# Substitution series on a minibinder against an MXAN-0049 immunity domain protein

The target was the bacterial Immunity MXAN-0049 protein domain-containing protein.

Target sequence: MTSYVYIESTCEGDAARFGNLQNYDNRFELREGIPLSGKIPSDAAYRMRDDFPDNILLHESLYNLDRQLVINERVRAFLDAEGVKRVEYLPVKVLNHKGREIGERYFIINMLPLVACVDLEQTRYEENPLDPSSFMEVSNLTVIEEMIPADFLLFRMDRVQSAVLIHRKLAEKLKSAGFRGFNIAELSEFDAA

Starting binder sequence: MKVTMIDSEGEKTELTGVKLSDFNSDDDQGIRVEINRFKGTDTPYASVLHKGKRTIYVFEPEN

Predicted starting complex, target first:
């Protein structure tokens, strides 16, 4: 049993569904493990999708088509209290179906630096012929745990930048806190396209 | 901005009037879009996976 599992945003039932981040042309930076505090456009926003007009319930973690972790102040406070470091909480506007800003604060979690821990011998992957810095098809995701610094409890993987990993003990506490909008699963279930 | 579409067969097509902001995922239609940049450059690309076929859109800045 590995010490790390993967985490992603998800939604169920009446939960609001969000599109891709608006007003941030360089949003690819959010997966690069670089400092972004104070650099995000002030009008960068996630908006509720019009094709789900009845989905209006705001969870602590917001499902979005960028597949970013977008969390409210309660989740931020929880992560701070658990000693999560190597993260920036980037303020982002959250808009309802009418384009009006909701009254609750949300943040994109920017994780830095990227952690080079993929086990290339056991992980099934296809190289990207146009961009060798990231893999295309990834399954049977496996990590070399000794390459992960002990103080990295929540981090993004180098070369598998769609993968956000969380330490198992932190994941258990997150589940026990009852926050909605997270999917947490074993690395063997990770499948990147 | 010069946009080159590279289809799943590797064939290239130059496009006009296409912006990076036009590329959005649609999980109901099975369209997964990832926006990245070539390492060490300012050249973004959009990777669009739909029905098992991947199309790459490269956004080269003008000189």
């Amino acid at each position: 049993m590995t010490s790390y599992v993967y985490i992603e945003s998800t939604c169920e039932g009446d939960a609001a569904r969000f599109g891709n981040l608006q007003n941030y042309d360089n949003r690819f930076e959010l997966r690069e493990g670089i400092p972004l505090s104070g650099k995000i456009p002030s009008d960068a926003a996630y908006r509720m999708r019009d094709d789900f007009p009845d989905n209006i319930l705001l969870h602590e973690s917001l499902y979005n088509l960028d597949r970013q972790l977008v969390i409210n102040e309660r989740v931020r406070a929880f992560l701070d209290a658990e000693g999560v470091k190597r993260v920036e909480y980037l303020p982002v506007k959250v808009l309802n179906h009418k384009g009006r800003e909701i009254g609750e604060r949300y943040f994109i979690i920017n994780m830095l630096p990227l952690v080079a821990c993929v086990d290339l011998e056991q992980t099934r992957y296809e190289e990207n012929p146009l961009d060798p810095s990231s893999f295309m098809e990834v399954s049977n995701l496996t990590v070399i745990e000794e390459m992960i610094p002990a103080d990295f409890l929540l981090f993004r993987m180098d070369r598998v930048q769609s993968a956000v990993l969380i330490h198992r003990k932190l994941a258990e506490k997150l589940k026990s806190a009852g926050f909605r909008g997270f999917n947490i699963a074993e690395l063997s279930e990770f499948d990147a396209a | 901005m010069k946009v080159t579409m590279i289809d799943s067969e590797g064939e290239k097509t130059e496009l006009t009037g296409v912006k990076l902001s036009d590329f959005n995922s649609d999980d109901d239609q099975g369209i997964r879009v990832e926006i990245n940049r070539f390492k060490g450059t300012d050249t973004p690309y959009a990777s669009v996976l739909h029905k098992g076929k991947r199309t790459i859109y490269v956004f080269e800045p003008e000189n």

Every structure described here, and every gain, loss or lack of change in binding, was computed rather than measured.

## 1. p.Asp28Glu, p.Arg37Asn and p.Tyr45Gln

Adding p.Asp28Glu, p.Arg37Asn and p.Tyr45Gln to the starting binder was predicted to weaken binding. No reliable bound structure emerged, leaving only the earlier contacts as a guide. Binder Arg37, on strand 3, had rested on target Phe28 and formed salt bridges with target Glu29 and Glu32, all helical residues. Binder Tyr45, on strand 4, had hydrogen-bonded to target Asn128 and Asp131, while binder loop residue Asp28 had sat near the like-charged target Asp51.

A short, neutral asparagine cannot form salt bridges, which plausibly contributed, but the substitutions could not be separated. The starting design remained the reference, the best so far and the basis for the next design.

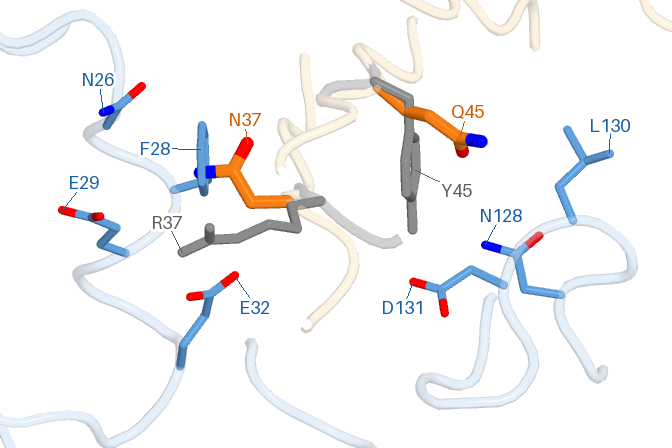
Binder p.Arg37Asn and p.Tyr45Gln laid onto the earlier pose, with old side chains in gray, new ones in orange and target residues, including Phe28, Glu29, Glu32, Asn128 and Asp131, in blue. Dashes in these pictures mark polar contacts in a single prediction; the text goes by what most predictions agree on, which may be fewer bonds.

## 2. p.Asp27Glu and p.Asn36Met

Together, p.Asp27Glu and p.Asn36Met made the binder bind the target better in the prediction. Binder loop residue Glu27 kept the aspartate's salt bridge to target Arg49 and hydrogen bond to target Tyr63, and added packing against target Tyr63 and Leu65. Its extra methylene may have supplied nonpolar contact without sacrificing charge. On strand 3, binder Met36 only grazed the target, as the asparagine had. The contacts pointed toward position 27, although it was not tested alone. Both substitutions entered the reference.

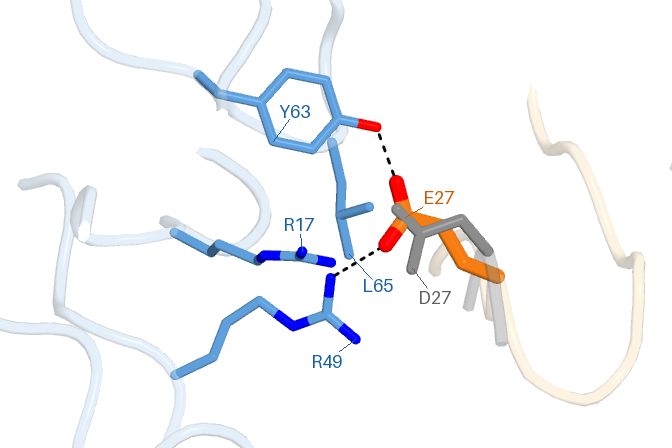
Binder p.Asp27Glu with target Arg17, Arg49, Tyr63 and Leu65.

## 3. p.Met36Tyr and p.Leu49Phe

p.Met36Tyr with p.Leu49Phe — predicted call: far worse. Binder Met36 had brushed target Phe28, Asp131, Ser134 and Gln161, and binder Leu49, on strand 4, had lain against target Ala193. The variant could not be placed on the target with confidence. Rigid aromatic rings may have been hard to accommodate, but such modest contacts did not explain so large a drop. The reference stood.

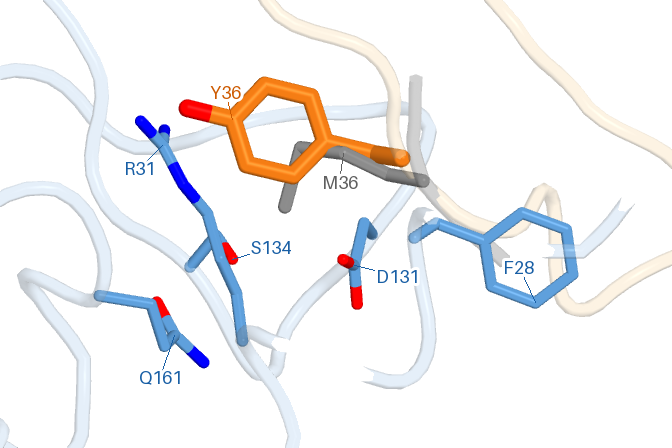
Binder p.Met36Tyr with target Phe28, Arg31, Asp131, Ser134 and Gln161.

## 4. p.Arg32Leu, p.Arg37Pro and p.Lys39His

For the p.Arg32Leu, p.Arg37Pro and p.Lys39His variant, the interface was predicted to bind far worse, and its geometry was uncertain. Binder Arg32, on strand 3, had touched target Ala193 and lain near target Arg67, while binder loop residue Lys39 had met target Ser133. Proline at binder position 37 removed the charge that paired with target Glu29 and Glu32. Lacking a backbone amide hydrogen, it may also have disrupted the strand. None of these substitutions was kept.

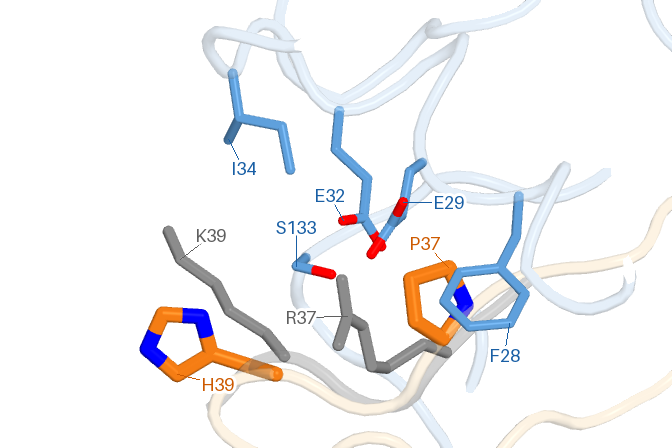
Binder p.Lys39His and p.Arg37Pro laid onto the earlier pose, with target Phe28, Glu29, Glu32 and Ser133.

## 5. p.Ser25Thr, p.Met36Val and p.Ile56Pro

Adding p.Ser25Thr, p.Met36Val and p.Ile56Pro was expected to make binding much weaker. No dependable complex was obtained. In the reference, binder loop residue Ser25 had contacted target Leu65, binder Met36 had been peripheral, and binder Ile56, on strand 5, had leaned on target Leu130. A proline within a strand was again a reasonable suspect, though an unproven one. The reference was unchanged.

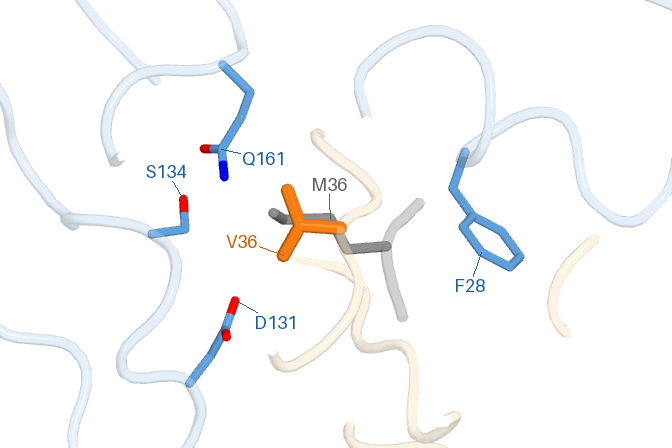
Binder p.Met36Val with target Phe28, Asp131, Ser134 and Gln161.

## 6. p.Ile56Phe

On its own, p.Ile56Phe improved the binder's predicted hold on the target. Where isoleucine had reached only target Leu130, the ring lay across target loop residues Asn128, Pro129 and Leu130. Binder Leu49 lost its contact with target Ala193. A broad, flat side chain apparently covered this loop well enough to outweigh that loss. This design became the reference.

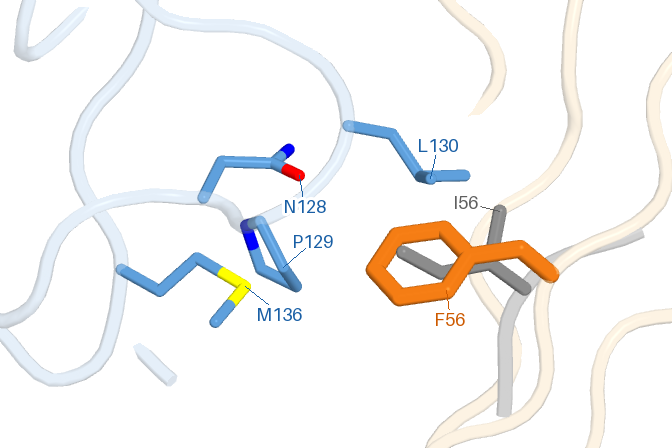
Binder p.Ile56Phe with target Asn128, Pro129, Leu130 and Met136.

## 7. p.Ile35Arg

p.Ile35Arg — predicted call: better. On strand 3, binder Arg35 preserved the isoleucine's packing against target Phe28, added packing against target Arg27 and hydrogen-bonded to the backbone of target Asp25. Arginine combines a nonpolar stem with a hydrogen-bonding tip, which seemed to compensate for the nearby positive charge of target Arg27.

Elsewhere, binder Asn24 exchanged contact with target Asn20 for a hydrogen bond to target Arg27, and binder Phe56 reached target Met136. Binder Leu20 and Arg32 parted from target Phe28 and Ala193, respectively. The substitution was carried forward.

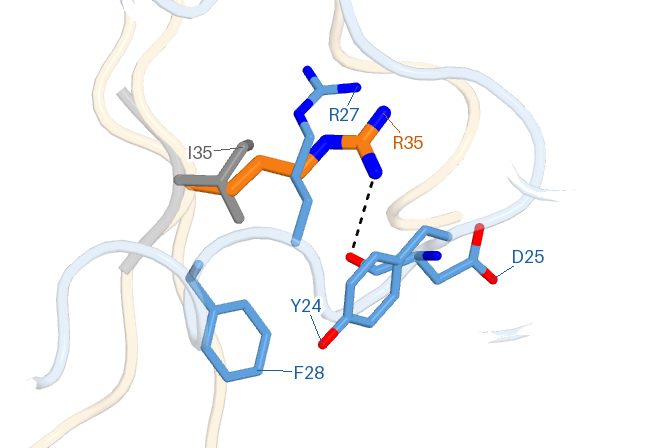
Binder p.Ile35Arg with target Tyr24, Asp25, Arg27 and Phe28.

## 8. p.Arg54Met and p.Phe56Val

For the p.Arg54Met and p.Phe56Val variant, computed binding was far worse, with no trustworthy bound arrangement. Binder Arg54, on strand 5, had lain along target Met136, formed a salt bridge with target Glu137 and hydrogen-bonded to the backbone of target Ala193. Methionine could replace only the packing. Valine offered much less surface than binder Phe56 had presented to target Pro129, Leu130 and Met136. Either loss could have mattered, and the reference was retained.

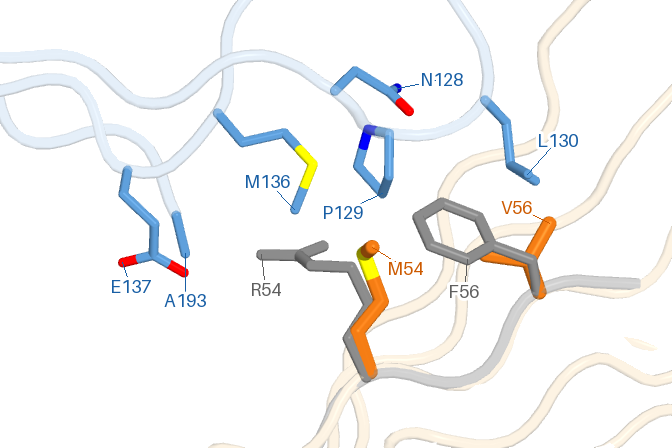
Binder p.Arg54Met and p.Phe56Val laid onto the earlier pose, with target Pro129, Leu130, Met136, Glu137 and Ala193.

## 9. p.Arg37Ile and p.Phe56Val

Adding p.Arg37Ile and p.Phe56Val was predicted to weaken binding greatly. The binder's placement was unresolved. Isoleucine could not pair with target Glu29 and Glu32, and valine presumably covered less of the loop around target Leu130. Because the helix and loop contacts were altered together, their shares of the loss were unknown. Neither substitution was adopted.

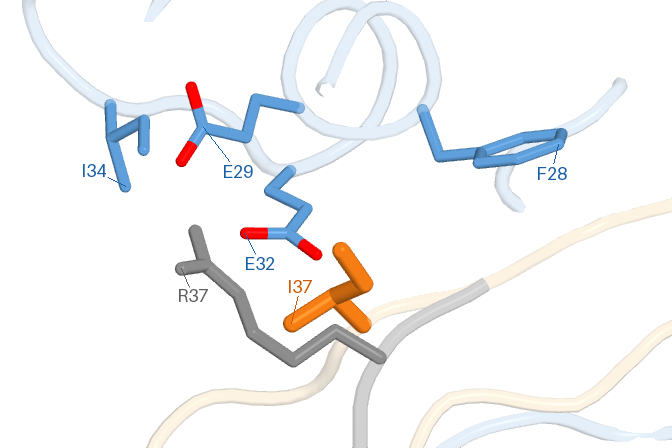
Binder p.Arg37Ile with target Phe28, Glu29, Glu32 and Ile34.

## 10. p.Asp28Lys and p.Phe56Trp

In the prediction, p.Asp28Lys and p.Phe56Trp made the binder bind far worse. On paper, lysine offered an opposite charge to target Asp51, and tryptophan kept an aromatic ring for target Pro129, Leu130 and Met136, yet no convincing complex resulted. The indole may have been too large, or the lysine unwelcome near target Arg49, but neither idea could be checked. The reference stayed in place.

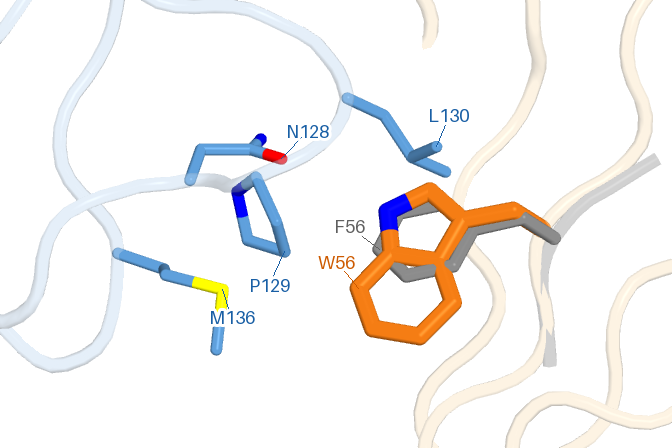
Binder p.Phe56Trp with target Asn128, Pro129, Leu130 and Met136.

## 11. p.Asn24Trp, p.Arg35His and p.Phe38His

p.Asn24Trp, p.Arg35His and p.Phe38His — predicted call: worse. Binder loop residue Trp24 rested on target Asn20 instead of hydrogen-bonding to target Arg27. Binder His35 still met target Arg27 and Phe28 but no longer bonded to the backbone of target Asp25. Binder loop residue His38 stayed against target Asp131 and traded packing with target Leu130 for a hydrogen bond to its backbone.

Binder Phe23 also lost its backbone hydrogen bond to target Arg27. The lost hydrogen bonds may have outweighed new packing elsewhere, such as binder Leu20 against target Phe28. The design was set aside.

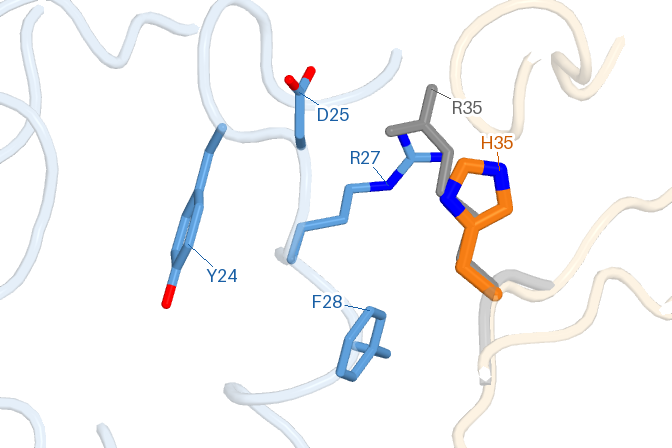
Binder p.Arg35His with target Tyr24, Asp25, Arg27 and Phe28.

## 12. p.Arg32Asp and p.Phe38Ile

For the p.Arg32Asp and p.Phe38Ile variant, the modelled interface bound better. Binder Asp32 made no persistent target contact, but the positive charge beside target Arg67 was gone. Binder Ile38 only skimmed target Leu130, whereas phenylalanine had sat against target Leu130 and Asp131. Binder Tyr45 gained packing with target Leu130 but lost its hydrogen bond to target Asp131, and binder Ile6 and Lys39 also lost packing.

Relief of charge repulsion was a plausible explanation, since the other contact changes did not suggest a gain. Both substitutions joined the reference.

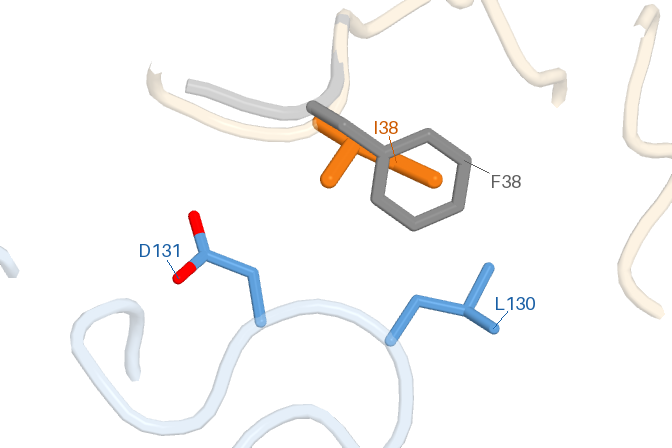
Binder p.Phe38Ile with target Leu130 and Asp131.

## 13. p.Asp28Glu, p.Met36Asn and p.Pro44Val

Adding p.Asp28Glu, p.Met36Asn and p.Pro44Val was expected to tighten binding. Binder Glu28 lay near the like-charged target Asp51, and binder Asn36, a return to the starting residue, hardly reached target Phe28. Binder Val44 sat against target Phe28 as proline had, and may have suited strand 4 better.

These direct contacts explained little. Nearby, however, binder Arg37 gained packing with target Glu32, and binder Ile38 settled onto target Leu130 and Asp131. All three substitutions were carried forward, with none individually credited.

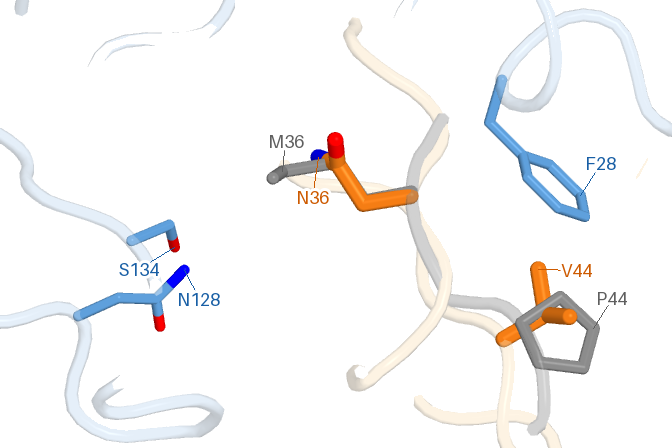
Binder p.Met36Asn and p.Pro44Val with target Phe28, Asn128 and Ser134.

## 14. p.Ile38Asn

By itself, p.Ile38Asn made predicted binding far worse, and no credible bound structure remained. Binder Ile38 had lain against target Leu130 and Asp131. Asparagine is roughly similar in size but polar, so this position appeared to need nonpolar surface. That reading also fitted phenylalanine in earlier references and histidine in the lower-ranked design 11. The reference kept isoleucine.

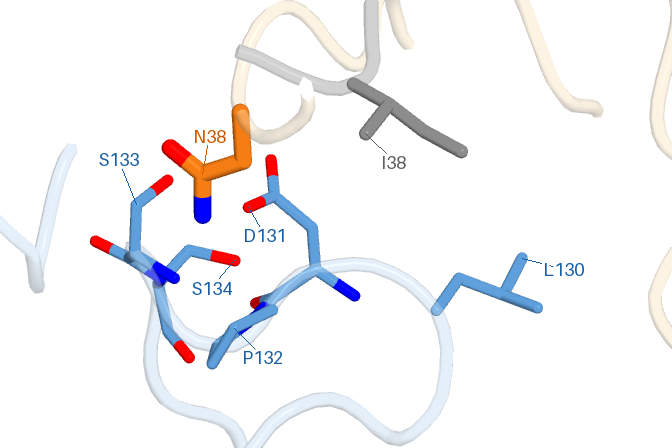
Binder p.Ile38Asn laid onto the earlier pose, with target Leu130, Asp131, Pro132, Ser133 and Ser134.

## 15. p.Arg37Leu

p.Arg37Leu — predicted call: far worse. Binder Leu37 still rested on target Phe28, but the salt bridges to target Glu29 and Glu32 disappeared. Binder Phe23 and Lys39 lost backbone hydrogen bonds and binder Ile38 left target Leu130, although binder Tyr45 regained contact with target Asp131.

This design isolated position 37 and suggested that packing could not replace positive charge on this acidic stretch of helix, consistent with the asparagine, proline and isoleucine variants. Arginine was retained.

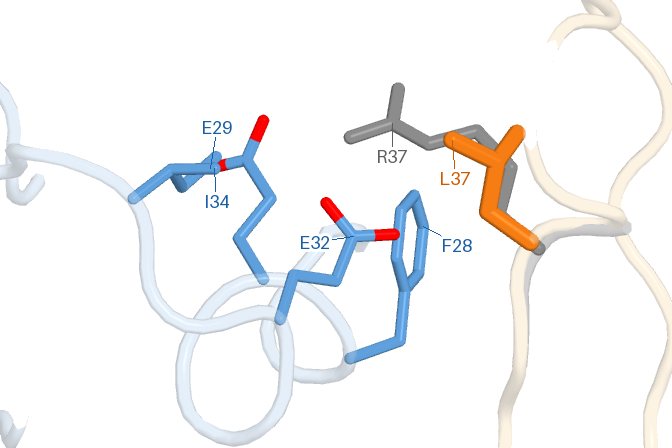
Binder p.Arg37Leu with target Phe28, Glu29, Glu32 and Ile34.

## 16. p.Asn24Tyr

For the p.Asn24Tyr variant, the interface was computed to bind worse. Binder Tyr24 made only glancing contact with target Asn20 and lacked the asparagine's hydrogen bond to target Arg27. Binder Phe23 lost its backbone bond to that arginine, as in the tryptophan-containing design 11, and binder Ile38 slipped off target Leu130. A bulky ring seemed to fit this loop position poorly. The reference did not change.

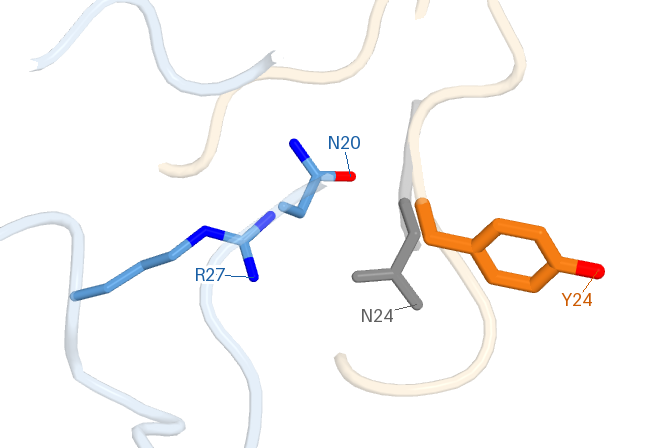
Binder p.Asn24Tyr with target Asn20 and Arg27.

## 17. p.Asp32Glu

Adding p.Asp32Glu was predicted to leave binding about the same. Binder Asp32 had scarcely reached target Arg67, and glutamate formed no lasting contact. Binder Ile38 lost its packing with target Leu130 at no evident cost. Either acid would avoid repelling target Arg67, so charge probably mattered more than length here. The reference kept aspartate.

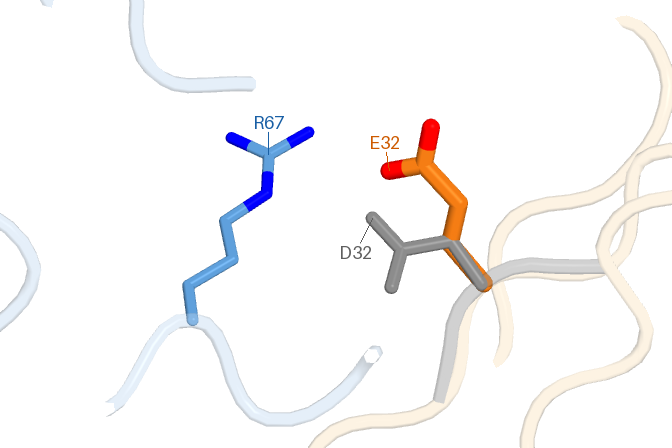
Binder p.Asp32Glu with target Arg67.

## Best design and what the predictions favored

Design 13 was the best overall, with a confidently modelled interface and far better predicted binding than the start. It carried p.Asp27Glu, p.Asp28Glu, p.Arg32Asp, p.Ile35Arg, p.Phe38Ile, p.Pro44Val and p.Ile56Phe.

Final binder sequence: MKVTMIDSEGEKTELTGVKLSDFNSDEEQGIDVERNRIKGTDTVYASVLHKGKRTFYVFEPEN

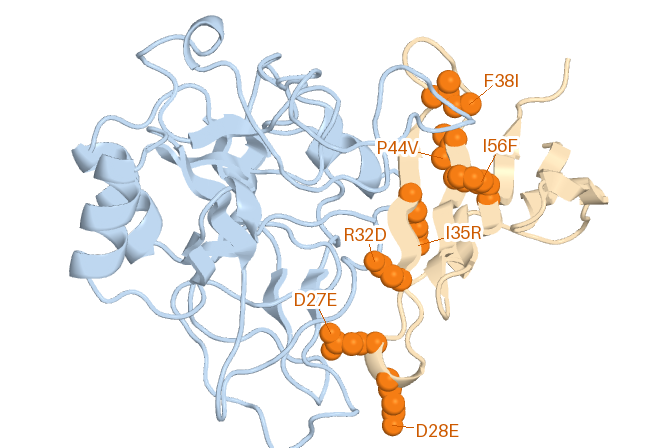
The whole final complex, with the target in pale blue, the binder in pale orange and side chains that differ from the start as orange spheres.

At the target helix, the predictions favored nonpolar contact around target Phe28, bordered by charge pairs and hydrogen bonds. Binder Arg35, Arg37 and Val44 met that ring. Binder Arg37 also paired with target Glu29 and Glu32, and binder Glu34 with target Arg31 and Arg67. Single substitutions supported arginine at binder positions 35 and 37, and a small hydrogen-bonding asparagine at 24.

Around target Leu130, they favored nonpolar side chains, with isoleucine at binder position 38 and phenylalanine at 56. Binder Tyr45 and Arg54 added polar links to target Asn128 and Glu137. Elsewhere, they favored glutamate at binder position 27, facing target Arg49 and Tyr63, and an acid rather than arginine at 32. The preferences at 27, 32, 44, 45 and 54 rested on combined substitutions and were less certain.

The predictions most clearly disfavored losing the positive charge at binder position 37, a polar asparagine at 38 and a bulky aromatic at 24. More tentatively, they argued against new prolines in the strands and against valine or tryptophan at 56.